Target, dephospho-CoA kinase from Pseudomonas: MNKEEWIEAALPNYILTNPALLAEISGLSEKDQLDQILWAFEDEAEALNIEPWELALDFSDKSEDEVKALRLAVHQEAAKTLEMDWEEYCALNAVEV

Starting design, an 80-residue minibinder: SRIRRVIARLRELAERTVEEIERAPSVDPALKAFLIRQIRKLFGALVDIVEEEEDNPEAIERALEIAREARRVARAAIAQ

Computed backbone of the complex, before any changes:
């Protein structure tokens, strides 16, 4: 699983929903355009109180069941990395099983 | 010009973070002061890195990643 790859895949779909931003950045270099798109995407995730990787899943073609499974897998891996009891992790991070 | 945009982004994130800490409702003032000092120190160092490593795209991307993580940690700290 690669959260950065999900975010990168989401940006083309995201910018299609924000044509005003696309117009504003059209004069910038390709790298500068990517920075602006990514930063706007990150700002939108913050406004929704979610992580950028979570927002990226909403811009994917994946089904709701696939999205739910991927979110769960990310949290399970995080709990394992933190060596935290799964039930305690879910309570602290508001994860629903 | 990318360097200038990155520095502007780092400063924007720092200012946004400091403002959120200042507005935090149930947070001890001493904790607020500590977090603001740490945020300003860290983001100043990140700006210095970006200025010093202008020809190193990997260092610049890492500085932006550190900034995002530091902001996330600070926001979590004031939510407790």
């Amino acid at each position: 699983m690669n959260k950065e790859e999900w975010i990168e895949a989401a940006l083309p779909n995201y910018i299609l929903t924000n044509p005003a931003l696309l117009a504003e950045i059209s004069g910038l270099s390709e790298k500068d355009q990517l920075d602006q798109i990514l930063w706007a995407f990150e700002d939108e995730a913050e406004a929704l109180n979610i992580e950028p990787w979570e927002l990226a899943l909403d811009f994917s073609d994946k089904s709701e069941d696939e999205v739910k499974a991927l979110r769960l897998a990310v949290h399970q891996e995080a709990a394992k990395t933190l060596e935290m009891d799964w039930e305690e992790y879910c309570a602290l991070n508001a994860v629903e099983v | 010009s990318r360097i200038r945009r990155v520095i502007a982004r780092l400063r924007e994130l720092a200012e946004r973070t400091v403002e959120e800490i200042e507005r935090a409702p149930s947070v001890d003032p001493a904790l607020k002061a500590f977090l603001i000092r740490q945020i300003r120190k860290l983001f100043g160092a990140l700006v210095d890195i970006v200025e010093e490593e202008e020809d190193n795209p990997e260092a610049i991307e890492r500085a932006l990643e550190i900034a995002r993580e530091a902001r996330r940690v600070a926001r979590a700290a004031i939510a407790q």

The site is a largely helical, strongly acidic surface around the target's Trp39, and the binder meets it with helices 1 and 3. The binder's Val6, Arg9 and Leu64 rest against that tryptophan, while its Arg2, Arg9, Arg16, Arg68 and Arg71 form salt bridges among the target's Asp35, Glu42, Asp43 and Glu46. All structures and outcomes here are predictions from a model, and none is a laboratory measurement. Each trial alters the parent sequence, meaning the best design up to that point.

## Trial 1: Position 5

What happens when Arg5Ser shortens a side chain on helix 1? Predicted affinity stays about level, and the parent sequence is kept. Arg5 only grazes the target's Leu28, Asp32, Gln36 and Trp39, whereas serine makes a hydrogen bond to Gln36. In this design, one modest interaction seems to replace another.

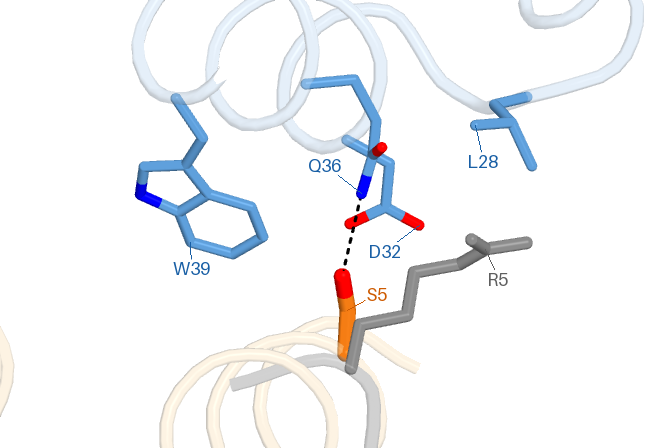
Arg5Ser, with the old side chain in gray, the new one in orange, and the target's Leu28, Asp32, Gln36 and Trp39 in blue. Here and below, any dashes link polar atoms that lie close in one sampled model; the text counts only contacts that most of the models share.

## Trial 2: Positions 2, 61 and 75

How does the binder fare when Arg2Leu, Glu61Val and Arg75Ala make three charged residues nonpolar? Computed binding goes down sharply, and the changes are dropped. Arg2 on helix 1 pairs with the target's Asp35, and Glu61 on helix 3 with its Lys31, while Arg75 hardly reaches the surface. The variant cannot be placed reliably, but its new side chains could form neither salt bridge, which is a likely cause.

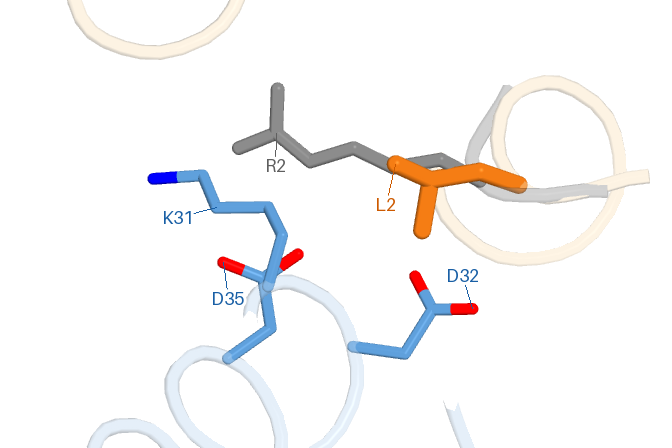
Arg2Leu, overlaid on the parent's pose, with the target's Lys31, Asp32 and Asp35.

## Trial 3: Positions 38, 57 and 72

What do Gln38Glu, Pro57Asp and Arg72Ser do together? Predicted affinity rises, and all three enter the parent sequence. On helix 3, Pro57 has no lasting contact, but aspartate forms a salt bridge with the target's Lys31. Ser72 gives up a faint touch on the target's Glu51, position 38 on helix 2 stays out of contact, and Arg16 loses its bridge to the target's Glu46. The new charge pair is a plausible source of the gain, though it is not tested alone.

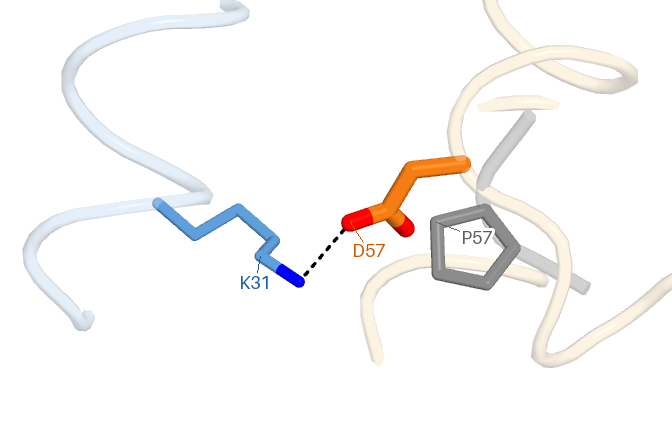
Pro57Asp with the target's Lys31.

## Trial 4: Positions 76 and 77

Does it matter if Ala76Leu and Ala77Ile add bulk near the end of helix 3? The pair is predicted to be tolerated, with no clear gain, and is not carried forward. Neither position holds a contact before or after, so the added hydrophobic surface apparently finds no partner.

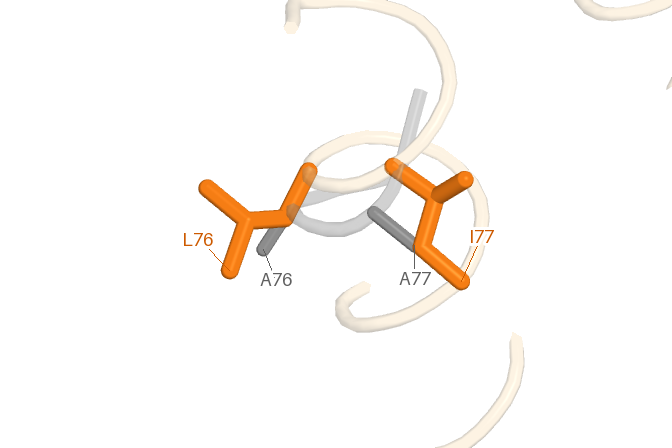
Ala76Leu and Ala77Ile, with no target residue near enough to draw.

## Trial 5: Positions 26 and 57

What follows from Ser26Gly in a loop and Asp57Pro on helix 3? The modelled interaction gets much weaker, so the parent sequence stands. Proline cannot keep the aspartate's bridge to the target's Lys31, and no dependable bound arrangement emerges. Yet the starting design docks with Pro57, so that loss may not be the whole story. Although Ser26 has no stable contact, glycine could loosen its loop.

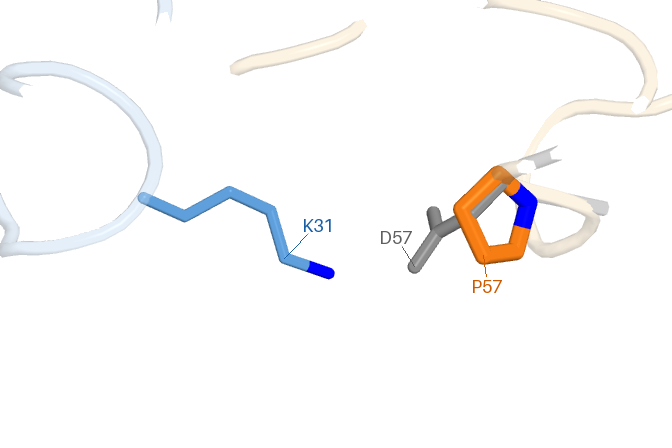
Asp57Pro, overlaid on the parent's pose, with the target's Lys31.

## Trial 6: Positions 5, 16 and 68

What if Arg5Ser, Arg16Ala and Arg68Leu replace three arginines? Predicted affinity is far lower, and the variant is set aside. In the current parent, Arg5 bridges to the target's Asp32 and leans on Leu28, Arg16 pairs with the target's Asp43, and Arg68 pairs with its Glu51 while touching Glu42 and Pro52. The variant's placement is uncertain, but removing three positive charges probably costs much of the attraction to this acidic surface.

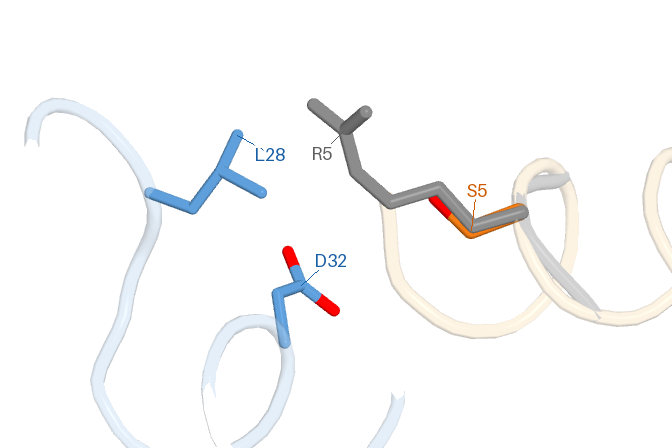
Arg5Ser, overlaid on the parent's pose, with the target's Leu28 and Asp32.

## Trial 7: Positions 5 and 47

Where does Arg5Ala lead when combined with Val47Ile? Computed binding goes down steeply, and neither change is kept. Alanine lacks the reach and charge that Arg5 uses at the target's Leu28 and Asp32. Val47 on helix 2 has no regular target contact, though a larger residue might disturb the binder's own packing. Without a trustworthy complex, the two explanations cannot be separated.

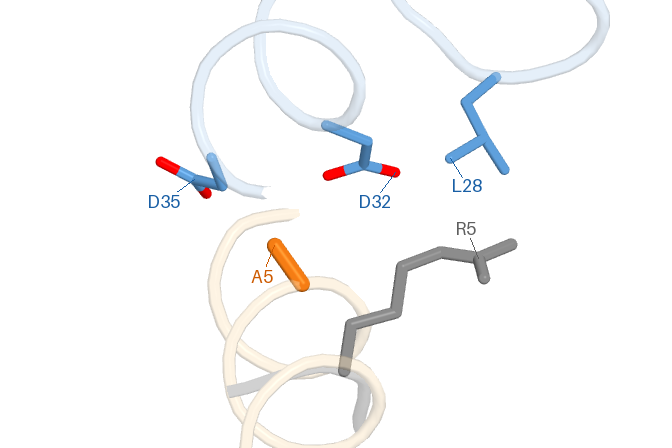
Arg5Ala with the target's Leu28, Asp32 and Asp35.

## Trial 8: Position 61

What does Glu61Asp do by trimming one carbon from an acid on helix 3? The change is predicted to be advantageous and joins the parent sequence. Glu61 has by now no persistent contact, whereas Asp61 bridges to the target's Lys31, despite lying near its like-charged Asp35. The binder's Asp57 switches from bridging that lysine to resting against it. Arg5 shifts its packing from the target's Asp32 to Trp39, and Arg16 regains the target's Glu46. The shorter acid seems to help both helices settle.

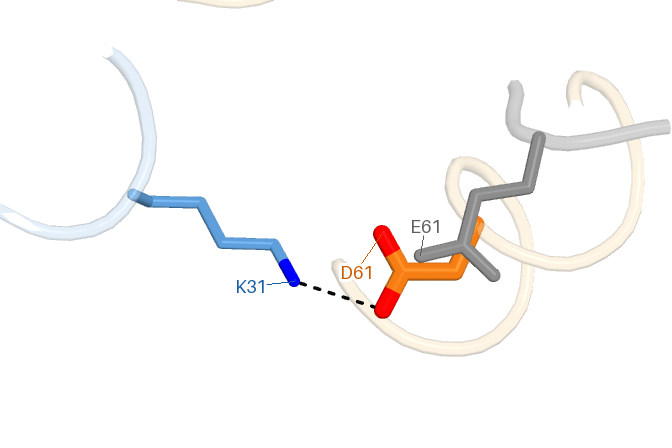
Glu61Asp with the target's Lys31.

## Trial 9: Positions 5 and 16

How does helix 1 respond to Arg5Ala and Arg16Trp? Predicted affinity falls a long way, leaving the parent sequence in place. Arg5 engages the target's Asp32 and Trp39, and Arg16 spans its Asp43 and Glu46. The variant has no well-defined position on the target. Tryptophan offers size without positive charge, so lost salt bridges at both positions are a reasonable explanation.

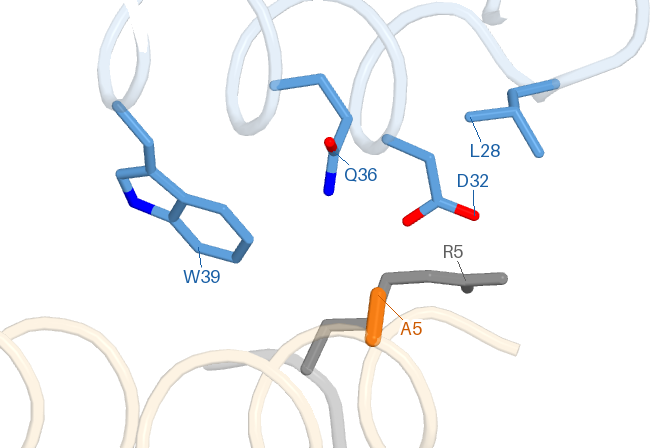
Arg5Ala with the target's Leu28, Asp32, Gln36 and Trp39.

## Trial 10: Position 65

What comes of removing a negative charge from helix 3 with Glu65Ser? Computed binding is essentially unchanged, and Glu65 stays. The glutamate lies against the target's Glu4, close to the like charges of both Glu4 and Glu8. Serine instead hydrogen-bonds to Glu4. Relief from repulsion may be offset by lost packing.

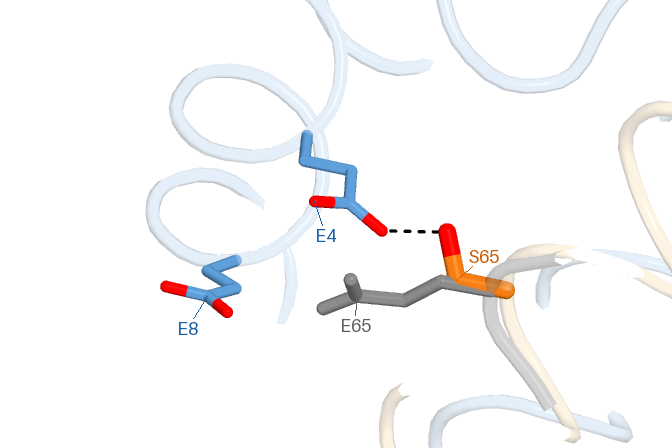
Glu65Ser with the target's Glu4 and Glu8.

## Trial 11: Positions 5 and 6

What happens when Arg5Ser comes with its neighbour Val6Ile? The pair is predicted to be severely damaging and is discarded. Both original residues touch the target's Trp39, and Arg5 also bridges to its Asp32. No convincing complex is found. Serine makes little difference in trial 1, but Arg5 now has a salt bridge to lose. Isoleucine might also crowd the tryptophan.

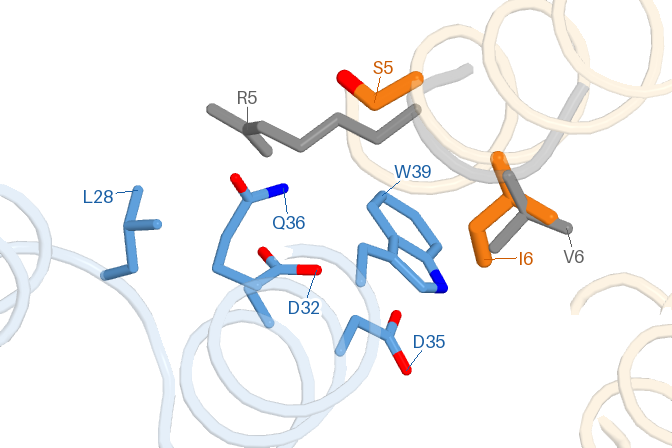
Arg5Ser and Val6Ile, overlaid on the parent's pose, with the target's Leu28, Asp32, Asp35, Gln36 and Trp39.

## Trial 12: Positions 68 and 71

What is the effect of Arg68Glu and Arg71Val on helix 3? The modelled interaction gets far weaker, so both arginines remain. Arg68 now bridges to the target's Glu4 and Glu42 and lies along its Ile7 and Pro52, while Arg71 pairs with its Glu46. The new contacts are unknown, but glutamate would face acids that repel it, and valine cannot make a salt bridge.

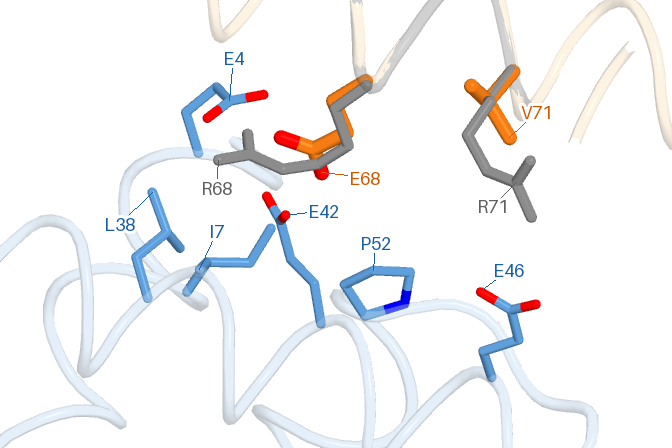
Arg68Glu and Arg71Val, overlaid on the parent's pose, with the target's Glu4, Ile7, Leu38, Glu42, Glu46 and Pro52.

## Trial 13: Position 2

How does Arg2Gln, polar but uncharged, compare with the parent sequence? Predicted affinity is much lower, and the change is rejected. Glutamine still touches the target's Lys31 but loses the salt bridge to Asp35. Elsewhere, Asp61 loses its bridge to that lysine, and the target's Glu4 loses both its bridge from Arg68 and its packing with Glu65. This single change suggests that Arg2 helps hold the wider interface in position.

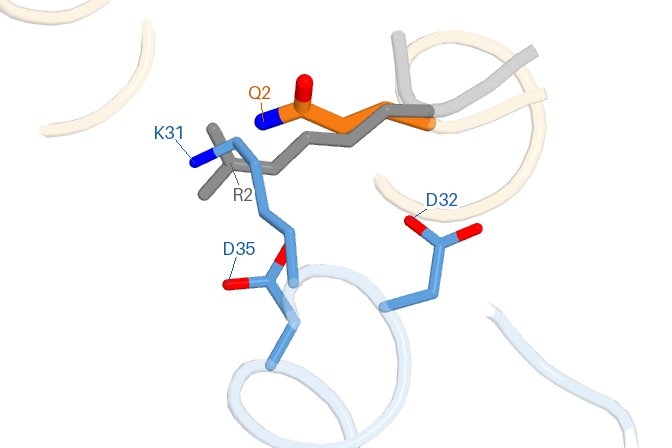
Arg2Gln with the target's Lys31, Asp32 and Asp35.

## Trial 14: Positions 2 and 16

What about Arg2Lys together with Arg16Tyr? Computed binding goes down heavily, and neither is adopted. The variant cannot be positioned with any certainty. Lysine could in principle still pair with the target's Asp35, whereas tyrosine cannot replace the bridges to its Asp43 and Glu46. That casts suspicion on position 16, but does not clear lysine, with its shorter reach.

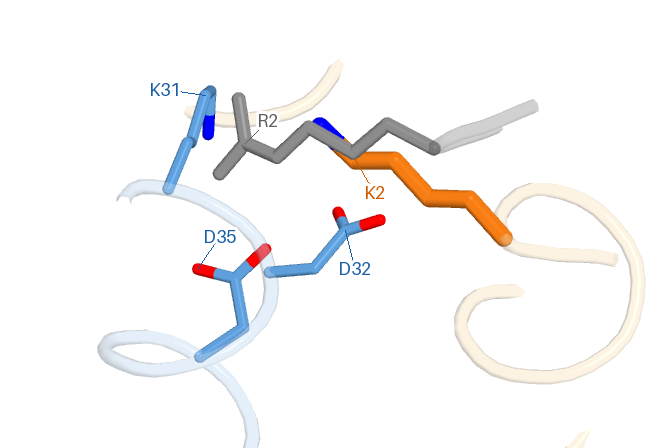
Arg2Lys with the target's Lys31, Asp32 and Asp35.

## Trial 15: Positions 2, 5 and 68

How do the hydrophobic replacements Arg2Met, Arg5Ile and Arg68Leu perform? Predicted affinity falls drastically, and the parent sequence is retained. Each arginine supplies both packing and charge, and between them they bridge to the target's Asp35, Asp32, Glu4 and Glu42. No reliable binding mode appears, probably because nonpolar side chains could supply only the packing.

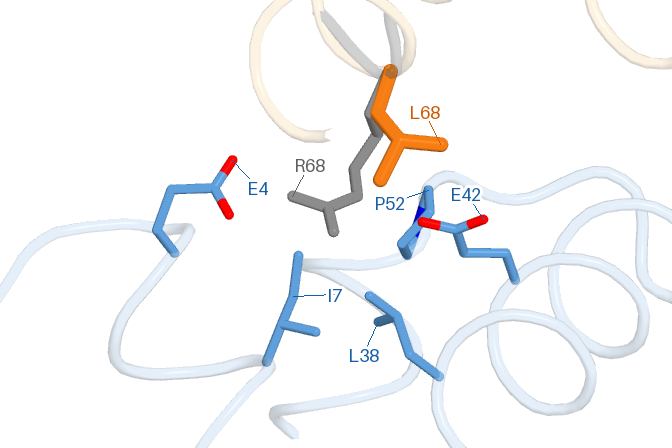
Arg68Leu, overlaid on the parent's pose, with the target's Glu4, Ile7, Leu38, Glu42 and Pro52.

## Trial 16: Positions 73 and 79

What do Val73Leu on helix 3 and Ala79Arg in the terminal loop bring? The modelled interaction gets much stronger, and both pass into the parent sequence. Neither old residue has a lasting contact. Leu73 now nestles against the target's Ala78, Thr81 and Leu82, and Arg79 rests on its Asn93. The binder's Ala76 also gains a backbone hydrogen bond to that asparagine, and Ala77 meets the target's Leu82. Leucine's longer reach appears to suit this largely nonpolar patch, though either change could drive the gain.

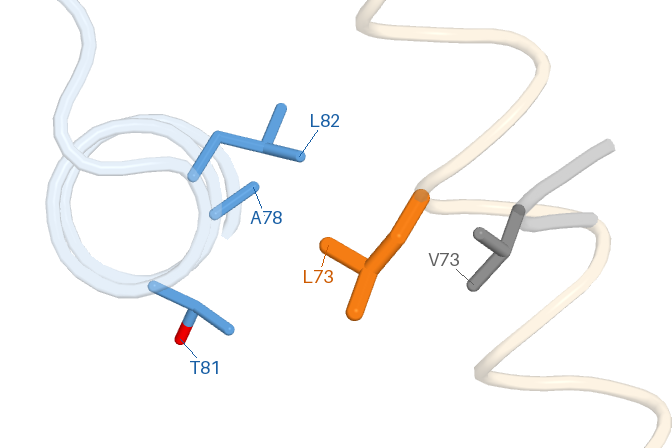
Val73Leu with the target's Ala78, Thr81 and Leu82.

## Trial 17: Positions 65, 79 and 80

What results from Glu65His, Arg79Tyr and Gln80Thr? The set is predicted to be highly damaging and is not kept. His65 retains packing against the target's Glu4 and adds a hydrogen bond, but Tyr79 loses the target's Asn93. Position 80 has no firm contact either way. Arg68 also comes off the target's Ile7 and Pro52, and Leu73 off its Ala78. This scattered loss of packing may explain the drop, but cannot be assigned to one change.

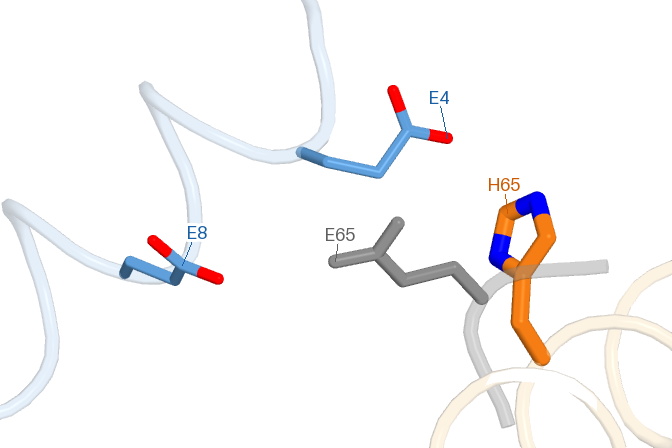
Glu65His with the target's Glu4 and Glu8.

## What the predictions favor

The best design overall comes from trial 16: SRIRRVIARLRELAERTVEEIERAPSVDPALKAFLIREIRKLFGALVDIVEEEEDNDEAIDRALEIAREARSLARAAIRQ

It carries Gln38Glu, Pro57Asp, Glu61Asp, Arg72Ser, Val73Leu and Ala79Arg. Its predicted affinity is far higher than that of the starting design, and its interface is modelled with confidence.

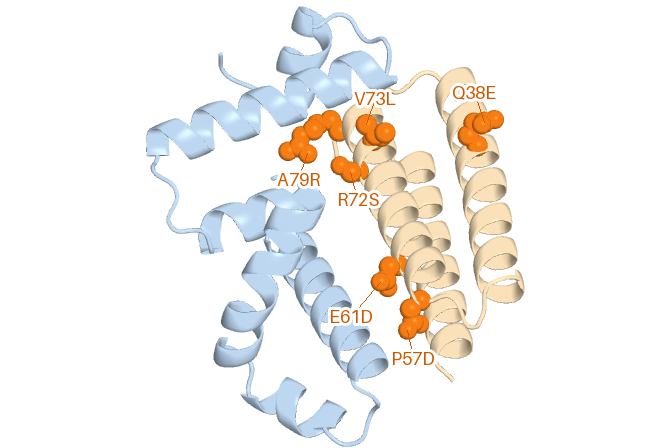
The final complex, with the target in pale blue, the binder in pale orange, and side chains that differ from the start as orange spheres.

The predictions favor arginines facing the target's acids, at binder positions 2, 5, 9, 16, 68 and 71. The evidence is cleanest for Arg2. Arg5 seems to matter once it engages the target's Asp32, Arg9 is never varied, and the others are changed only in combination. Amid these charges, Val6 and Leu64 provide nonpolar cover for the target's Trp39.

Opposite the target's Lys31, the models prefer short acids: Asp61 and, less certainly, Asp57. At the far end of helix 3 they favor Leu73 together with Arg79, extending the interface to the target's Ala78, Thr81, Leu82 and Asn93. Position 65 accepts either glutamate or serine.

The predictions argue against trading the salt-bridging arginines for neutral or acidic residues, and show no benefit from hydrophobic bulk that does not reach the target. They also caution against assuming that a change tolerated in one parent sequence will be tolerated in the next.